# Side-chain substitutions in a nanobody directed at a bacterial DUF2200 protein

A lone cysteine, carried on a loop beside helices rich in lysine and aliphatic side chains, distinguished the site examined on this bacterial DUF2200 domain-containing protein. All structures were computed, and every change in binding reflects a prediction about the interface rather than a measurement.

Target sequence: MTKPKIYTIAFGKVYDLLIKKVEKKHRSKEEVDKIIKWMTGYSQSELNDKVEDGTDYETFINEAPNLNPDRTKITGMICGVRVEDMDASIMKEIRYLDKMVDELAKGQVLEKIFRQKL

Starting nanobody sequence: EVQLLESGGGEVQPGGSLRLSCAASGSDSYVLETSWYRQAPGKQREWVSTIDDDGIINYAESVKGRFTISRDNAKNTLYLQMSSLRAEDTAVYYCAREVLPISSVAGVQLYWGQGTLVTVKP

Backbone model:
């Protein structure tokens, strides 16, 4: 049985789209990097390596050094799905990231994206 | 939103050739793969051929050696060159595009054209 296509796409290709999305809204690559590092625990050099070396999205998630437990506070609609209603899965991790980057593109500040109090 | 428009269908004799085109338009997206499918009357839609984002090409066994898929990225157009056509190739041919839309990168989207009819007659 085949796994979702998004799992097998090189993360670097997804990353380029995430950056294009936020730059159209005058937000920055650096802010996207902060979201990814916050969520996954990768260092900047590890992120750069994974973006450039062809690592697929599933492997990118599975090799994350420290998936931030606070990522489970990310809620809301993305792609017609309510993220908090999804079962634990790699797809849910992917949608956490897409949701946070979507909020960045919509003008939200990082503290609110991370669901941090004041 | 991606819109796909097929053209080039028609009637042809057995052993003949046709070239199908599929022009794409619409929103920014990353194209994961682009494909041809076909559906004969009363049958399920079947896969014909695919080009993926790395340029890897695959064909259904029934068309290998007779059909050639290609694309022109500058024209955002997919082609299917069909040769040595047989009665069993009679079908409506659809192009399909699987993309990551920039509006929601987590959501792989599959778009279909309306189809173009190929009829192989005696």

In the starting model, the binder's CDR3 loop lay across target Ile6, Ile9, Val14, Leu17 and Leu18 and reached Cys79 and Asp98. Acidic residues of CDR1 and CDR2 paired with target Lys5, Lys13 and Lys24. Each candidate derived from the template, meaning the best design at that point. Numbering is sequential along each chain, not by an antibody scheme.

## 1. Leu100Tyr + Ala106Asp

In CDR3, Leu100 rested against target Ile6, Ile9 and Leu17, while Ala106 touched target Asp98 and shared a backbone hydrogen bond with it. With these substitutions, predicted affinity fell. The candidate could not be placed reliably. Crowding by tyrosine or repulsion between aspartates was plausible, and the starting design remained the template.

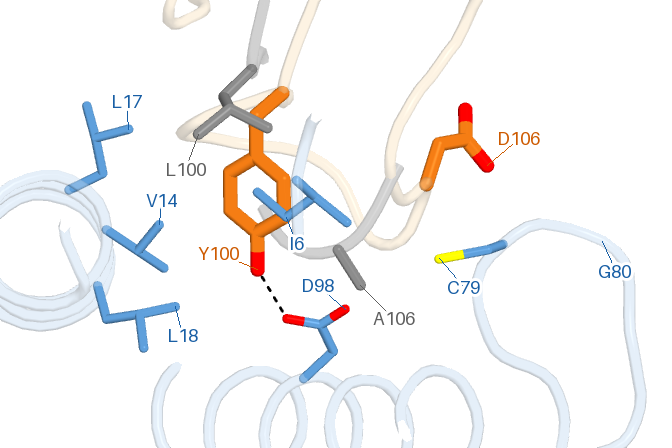
Leu100Tyr + Ala106Asp near target Ile6, Leu17 and Asp98, with old side chains gray, new ones orange and target residues blue. Dashes in these pictures mark polar contacts in a single prediction; a bond that most other predictions lack is treated as absent in the text.

## 2. Gly107Glu

Gly107 of CDR3 only grazed target Cys79. Predicted affinity after Gly107Glu improved. The glutamate formed a salt bridge with target Arg95, which probably outweighed the loss of a hydrogen bond between binder Tyr30 and target Lys13. This candidate became the template.

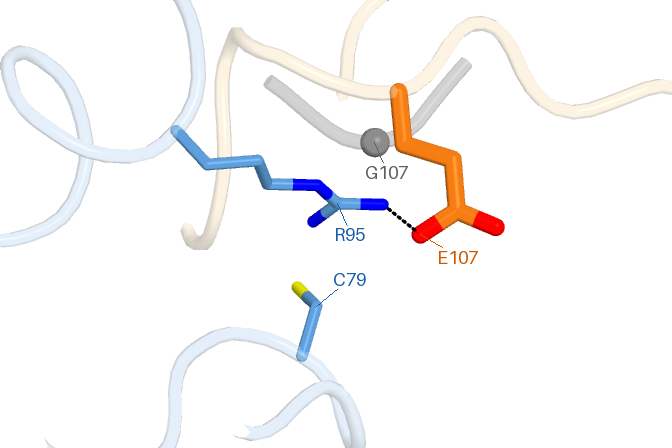
Gly107Glu beside target Cys79 and Arg95.

## 3. Tyr30Arg + Pro101Arg

Tyr30 of CDR1 lay against target Lys13 and Leu17, whereas Pro101 of CDR3 had no consistent partner. The pair amounted to a predicted improvement. Arg30 kept the tyrosine's neighbours and added a salt bridge to target Asp16, while Arg101 merely brushed Leu17. The new charge pair may have helped, although neither substitution was tested alone. Both were carried forward.

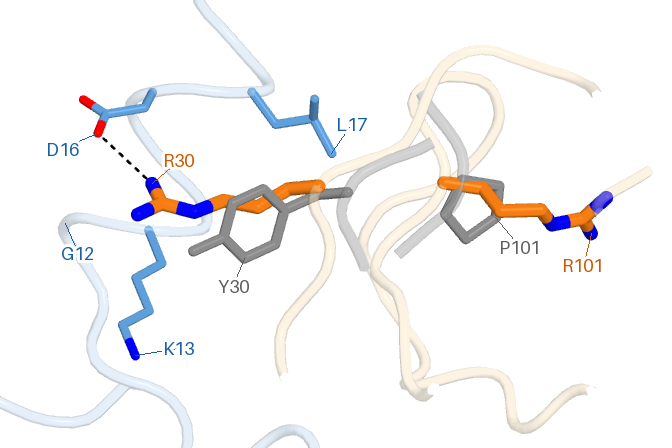
Tyr30Arg + Pro101Arg with target Lys13, Asp16 and Leu17.

## 4. Leu100Asp + Val105Arg

Leu100 now contacted target Val14, and Val105, also in CDR3, sat among target Val14, Leu17 and Leu18. When the binder was modified at both positions, its computed affinity fell sharply. No dependable binding geometry emerged, presumably because charged groups are costly to bury against a hydrophobic surface. The template was kept.

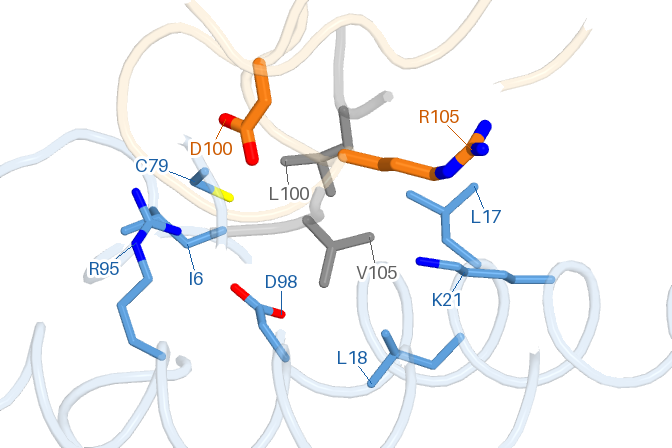
Leu100Asp + Val105Arg with target Ile6, Leu17, Leu18 and Asp98.

## 5. Val105Thr

Threonine matched the shape of the valine that touched target Val14, Leu17 and Leu18, but introduced a hydroxyl. Modelled affinity after Val105Thr was essentially unchanged. Thr105 instead met target Ile78, Cys79, Arg95 and Asp98, a more polar setting that may have compensated for the lost contacts. The substitution was not adopted.

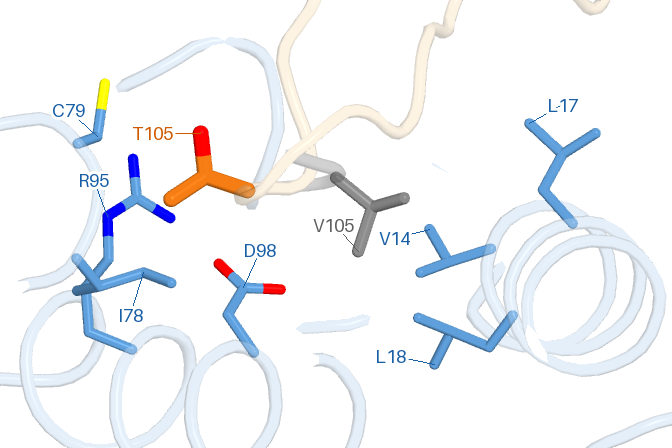
Val105Thr among target Val14, Leu17, Leu18, Cys79 and Asp98.

## 6. Leu100Met + Ser103Asp

Leu100 touched target Val14, and Ser103 of CDR3 made a backbone hydrogen bond to target Lys21. The predicted result was a setback. Met100 reached more of the hydrophobic patch, but Asp103 lost the Lys21 bond, and binder Ser104 parted from target Cys79 and Asp98. Broader contact at one position apparently failed to offset losses along the loop.

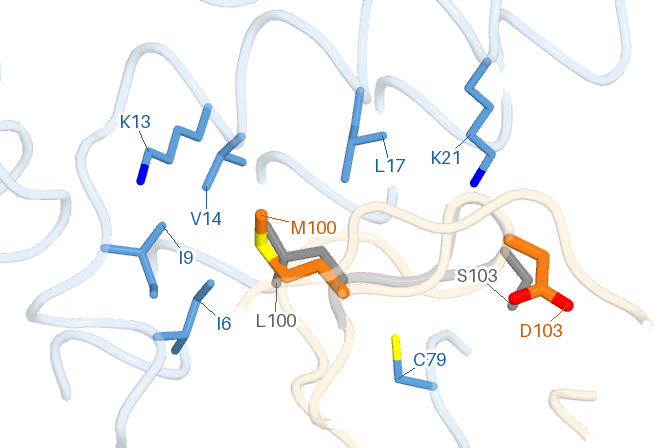
Leu100Met + Ser103Asp with target Ile6, Val14, Leu17 and Lys21.

## 7. Glu98Trp + Leu100Trp

Binder Glu98, in CDR3, formed a salt bridge with target Lys5, while Leu100 adjoined target Val14. With tryptophan at both positions, expected affinity dropped. Trp98 touched Lys5 without pairing its charge, and Trp100 covered target Ile6, Ile9, Val14 and Leu17. The CDR1 salt bridges to target Asp16 and Lys24 also disappeared, suggesting that the bulky rings had displaced that loop.

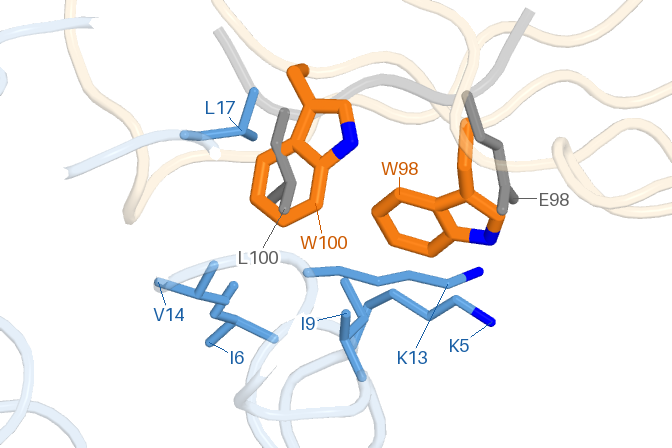
Glu98Trp + Leu100Trp against target Lys5, Ile6, Ile9 and Leu17.

## 8. Arg101Val + Ala106Trp

Arg101 made only glancing contact with target Leu17, and Ala106 rested on target Arg95. Predicted affinity after these substitutions was greatly reduced. The binder's placement became uncertain, leaving no contacts to interpret. A tryptophan may not have fitted where alanine sat, but removal of the arginine could also have mattered.

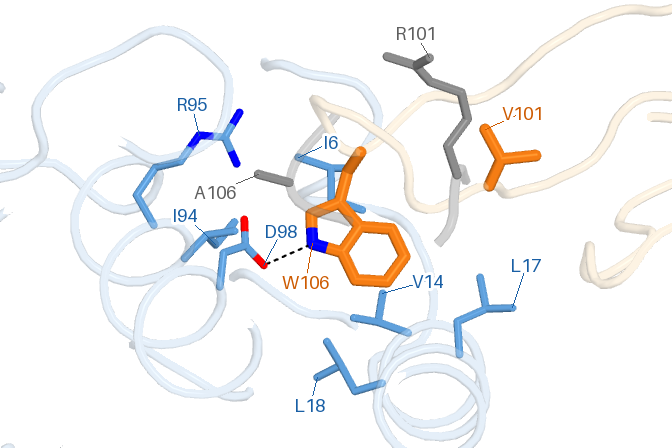
Arg101Val + Ala106Trp with target Leu17, Arg95 and Asp98.

## 9. Arg30Tyr + Leu100Ile

Arg30 lay along target Lys13 and Leu17 and paired with Asp16, while Leu100 met target Val14. In sum, the change was predicted to be neutral. Tyr30 gave up the salt bridge, Ile100 contacted target Ile6 and Leu17, and binder Val105 regained a backbone hydrogen bond to target Asp98. Gains and losses may have cancelled, and the template stood.

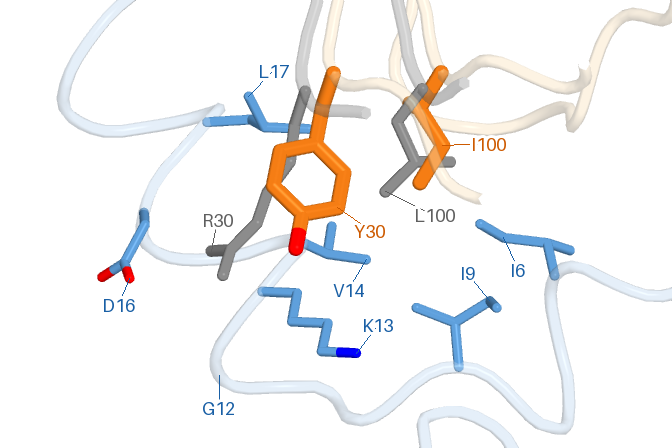
Arg30Tyr + Leu100Ile with target Ile6, Lys13, Asp16 and Leu17.

## 10. Glu107Gly

This reversion removed the glutamate that paired with target Arg95. With glycine restored, computed affinity held roughly steady. Gly107 scarcely reached target Ile6, while binder Leu100 and Ile102 gained contacts with target Lys13 and Leu18, respectively. The glutamate's earlier benefit therefore seemed to depend on context, though it stayed in the template.

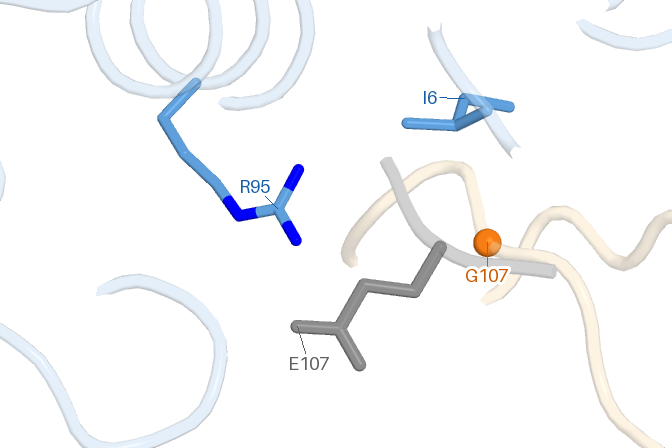
Glu107Gly with target Ile6 and Arg95.

## 11. Glu33Asp + Ser103Glu

Glu33 of CDR1 had no stable partner in the template, and Ser103 shared a backbone hydrogen bond with target Lys21. Predicted affinity afterwards was about the same. Asp33 formed a salt bridge with target Lys5, and Glu103 preserved the backbone bond. Exposed charge pairs often contribute little, which may have applied here. The candidate was set aside.

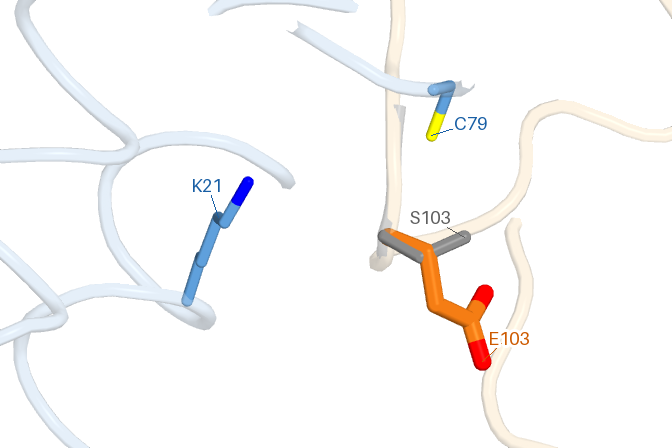
Ser103Glu near target Lys21 and Cys79.

## 12. Asp54Glu + Ser103Glu

Asp54 of CDR2 lay just within reach of target Lys13, and Ser103 held its backbone bond to target Lys21. This combination yielded a predicted improvement. Both glutamates kept their predecessors' contacts, and binder Val105 recovered its backbone bond to target Asp98. Because that bond had also returned in neutral candidates, the contacts did not explain the gain. Both substitutions entered the template.

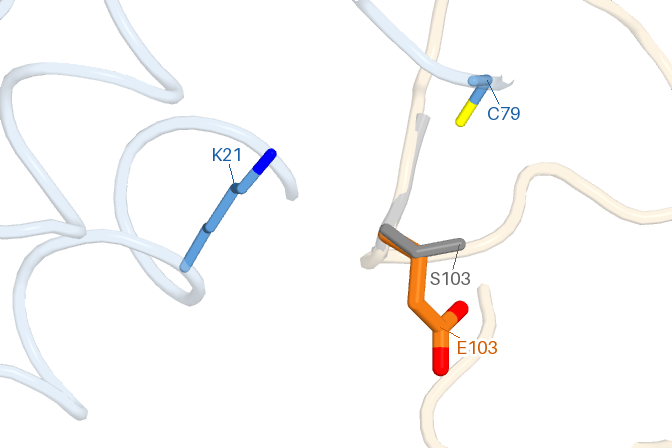
Ser103Glu in this candidate, with target Lys21 and Cys79.

## 13. Ser104Asp

Ser104 of CDR3 touched target Cys79 and was hydrogen-bonded to target Asp98. On its replacement by aspartate, modelled affinity hardly moved. Asp104 gained a salt bridge to target Arg95 but sat close to the negative Asp98, so attraction and repulsion probably balanced. Serine was retained.

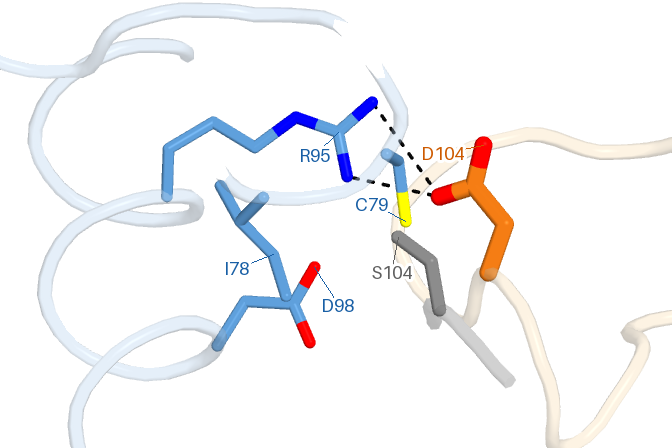
Ser104Asp beside target Cys79, Arg95 and Asp98.

## 14. Leu100Gln + Arg101Gly

Leu100 contacted target Val14, and Arg101 skimmed target Leu17. Expected affinity after the double substitution was much reduced, and no trustworthy arrangement of the complex was found. A polar amide on the hydrophobic patch, a loop loosened by glycine, or both could have been responsible.

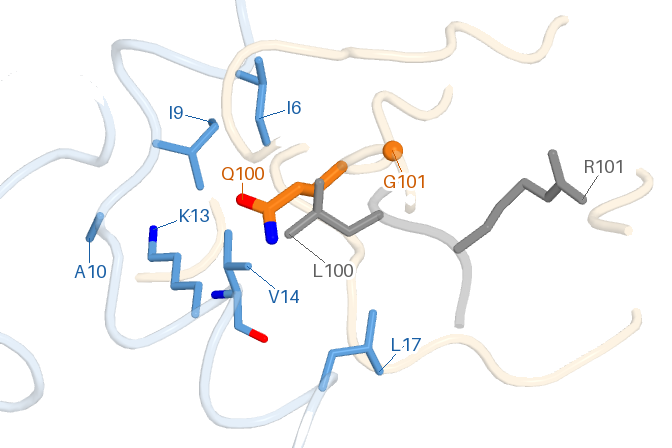
Leu100Gln + Arg101Gly laid onto the template's pose, with target Ile6, Val14 and Leu17.

## 15. Glu54Gln + Val105Asn

Glu54 lightly contacted target Lys13, while Val105 engaged target Val14, Leu17 and Leu18 and made a backbone bond to Asp98. The prediction was a setback. Gln54 had no steady partner, Asn105 shifted to target Cys79, Arg95 and Asp98, and binder Ser104 lost its hydrogen bond. Threonine had made a similar shift without penalty, so the cost may have been specific to asparagine or to the charge removed at position 54.

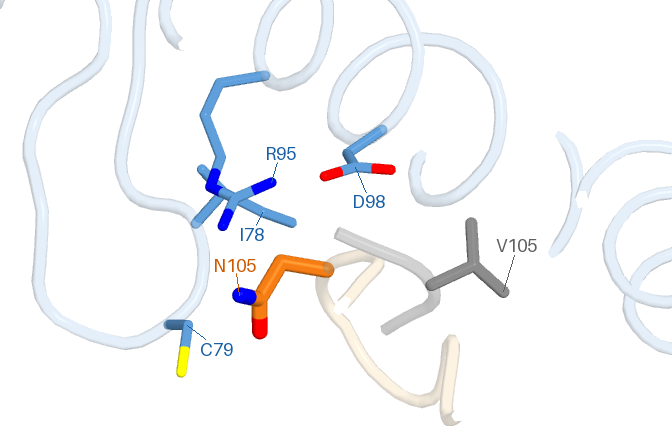
Val105Asn with target Cys79, Arg95 and Asp98, the old binder laid onto the new pose.

## 16. Val108Leu

Val108 of CDR3 nestled against target Lys5, Ile6 and Ile9. When it was lengthened to leucine, predicted affinity declined. Leu108 retained only Lys5, and a new salt bridge between binder Glu54 and target Lys13 did not make up the difference. Since both side chains are hydrophobic, the compact shape of valine was the likely advantage.

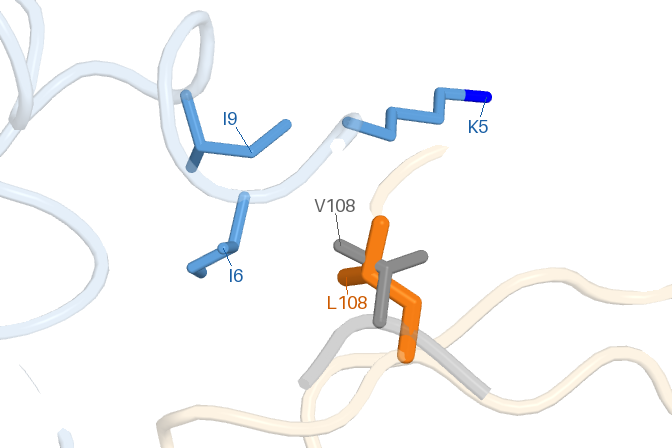
Val108Leu with target Lys5, Ile6 and Ile9.

## 17. Leu100Arg + Ser104Arg

Leu100 adjoined target Val14, and Ser104 engaged target Cys79 and Asp98. Computed affinity with arginine at both positions was severely reduced, and the binder had no well-defined position. Long cationic side chains probably suited neither the hydrophobic patch nor its basic surroundings.

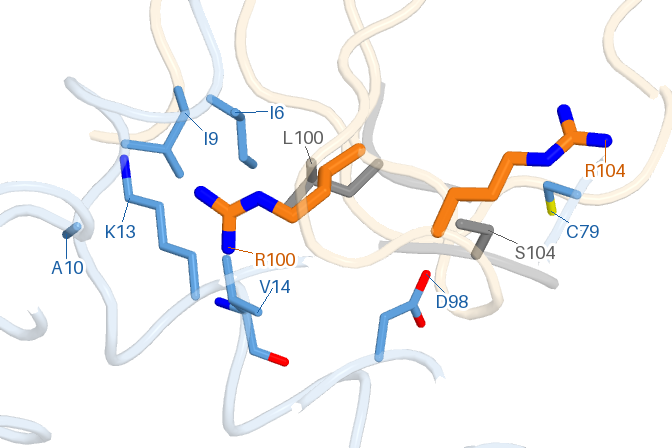
Leu100Arg + Ser104Arg laid onto the template's pose, with target Lys13, Val14, Cys79 and Asp98.

## 18. Leu100Ile + Val105Pro

Both original residues touched target Val14, and Val105 also met target Leu17 and Leu18 and bonded through the backbone to Asp98. The outcome was a predicted improvement. Ile100 settled against target Ile6 and Leu17, and Pro105 against Leu18 and Asp98, although the hydrogen bonds of binder positions 103 to 105 were lost. Proline may have stiffened the loop in a suitable shape, but its effect was not separated from that of isoleucine. Both joined the template.

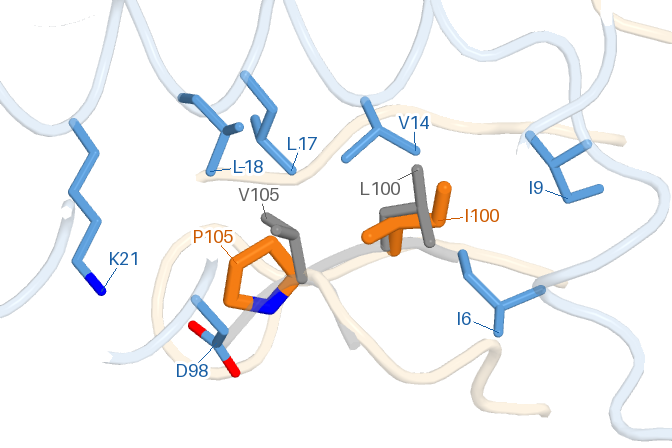
Leu100Ile + Val105Pro with target Ile6, Leu17, Leu18 and Asp98.

## 19. Ile102Leu + Glu107Asn

Ile102 of CDR3 lay along target Leu17, Lys20 and Lys21, and Glu107 paired with target Arg95. With these substitutions, predicted affinity fell steeply. Leu102 kept those neighbours and added target Lys24, but Asn107 offered Arg95 only a hydrogen bond. Binder Ile100, Pro105 and Ala106 lost contact with target Ile6, Asp98 and Arg95, respectively, suggesting that one or both changes had unseated the loop. Neither was kept.

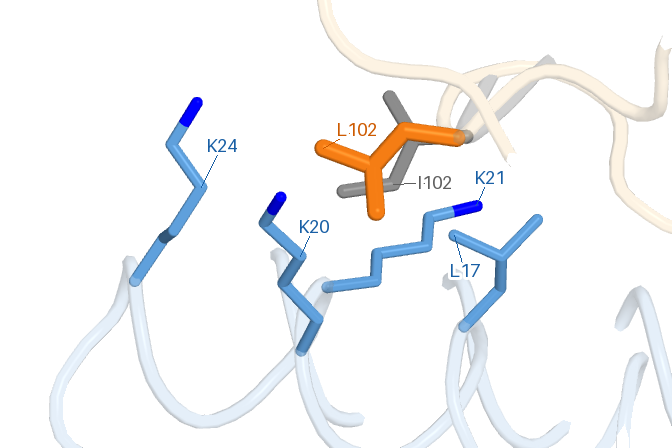
Ile102Leu among target Leu17, Lys20, Lys21 and Lys24.

## The resulting design and the preferences of the site

Candidate 18 was the best overall, carrying Tyr30Arg + Asp54Glu + Leu100Ile + Pro101Arg + Ser103Glu + Val105Pro + Gly107Glu. Its interface was modelled with confidence, and its predicted binding was far better than that of the starting nanobody.

Final sequence: EVQLLESGGGEVQPGGSLRLSCAASGSDSRVLETSWYRQAPGKQREWVSTIDDEGIINYAESVKGRFTISRDNAKNTLYLQMSSLRAEDTAVYYCAREVIRIESPAEVQLYWGQGTLVTVKP

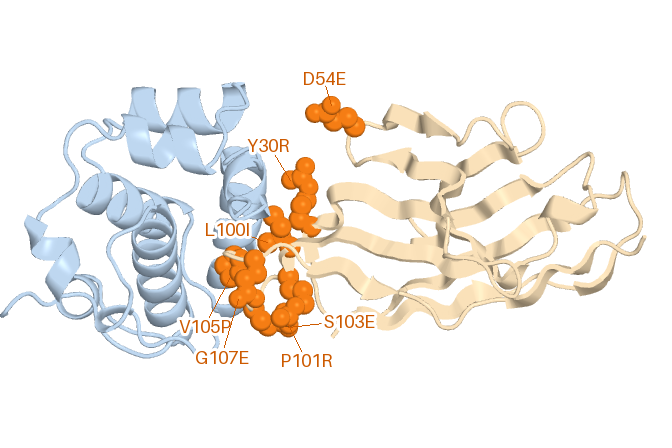
The final complex, with the target pale blue, the binder pale orange and side chains differing from the start as orange spheres.

The predictions favored compact aliphatic side chains in CDR3, laid over target Ile6, Ile9, Leu17 and Leu18. On the binder, this meant isoleucine or leucine at 100, proline or valine at 105 (with threonine tolerated), and valine rather than leucine at 108. The best design also retained Ile102 and the small Ala106, although their replacements were tested only in pairs.

Around this core, the models favored complementary charges. Binder Asp28 paired with target Lys20 and Lys24, binder Asp53 with target Lys13, and binder Glu98 with target Lys5. Binder Arg30 and Glu107 met target Asp16 and Arg95, respectively, though each appeared dispensable in one background. An added salt bridge did not by itself ensure a predicted gain.

The combinations to avoid were those placing charged, polar or aromatic residues at binder position 100, arginine or asparagine at 105, or aspartate or tryptophan at 106, as well as Leu100Met + Ser103Asp and Ile102Leu + Glu107Asn. Overall, the predictions favored a closely fitting hydrophobic loop over a bulkier one.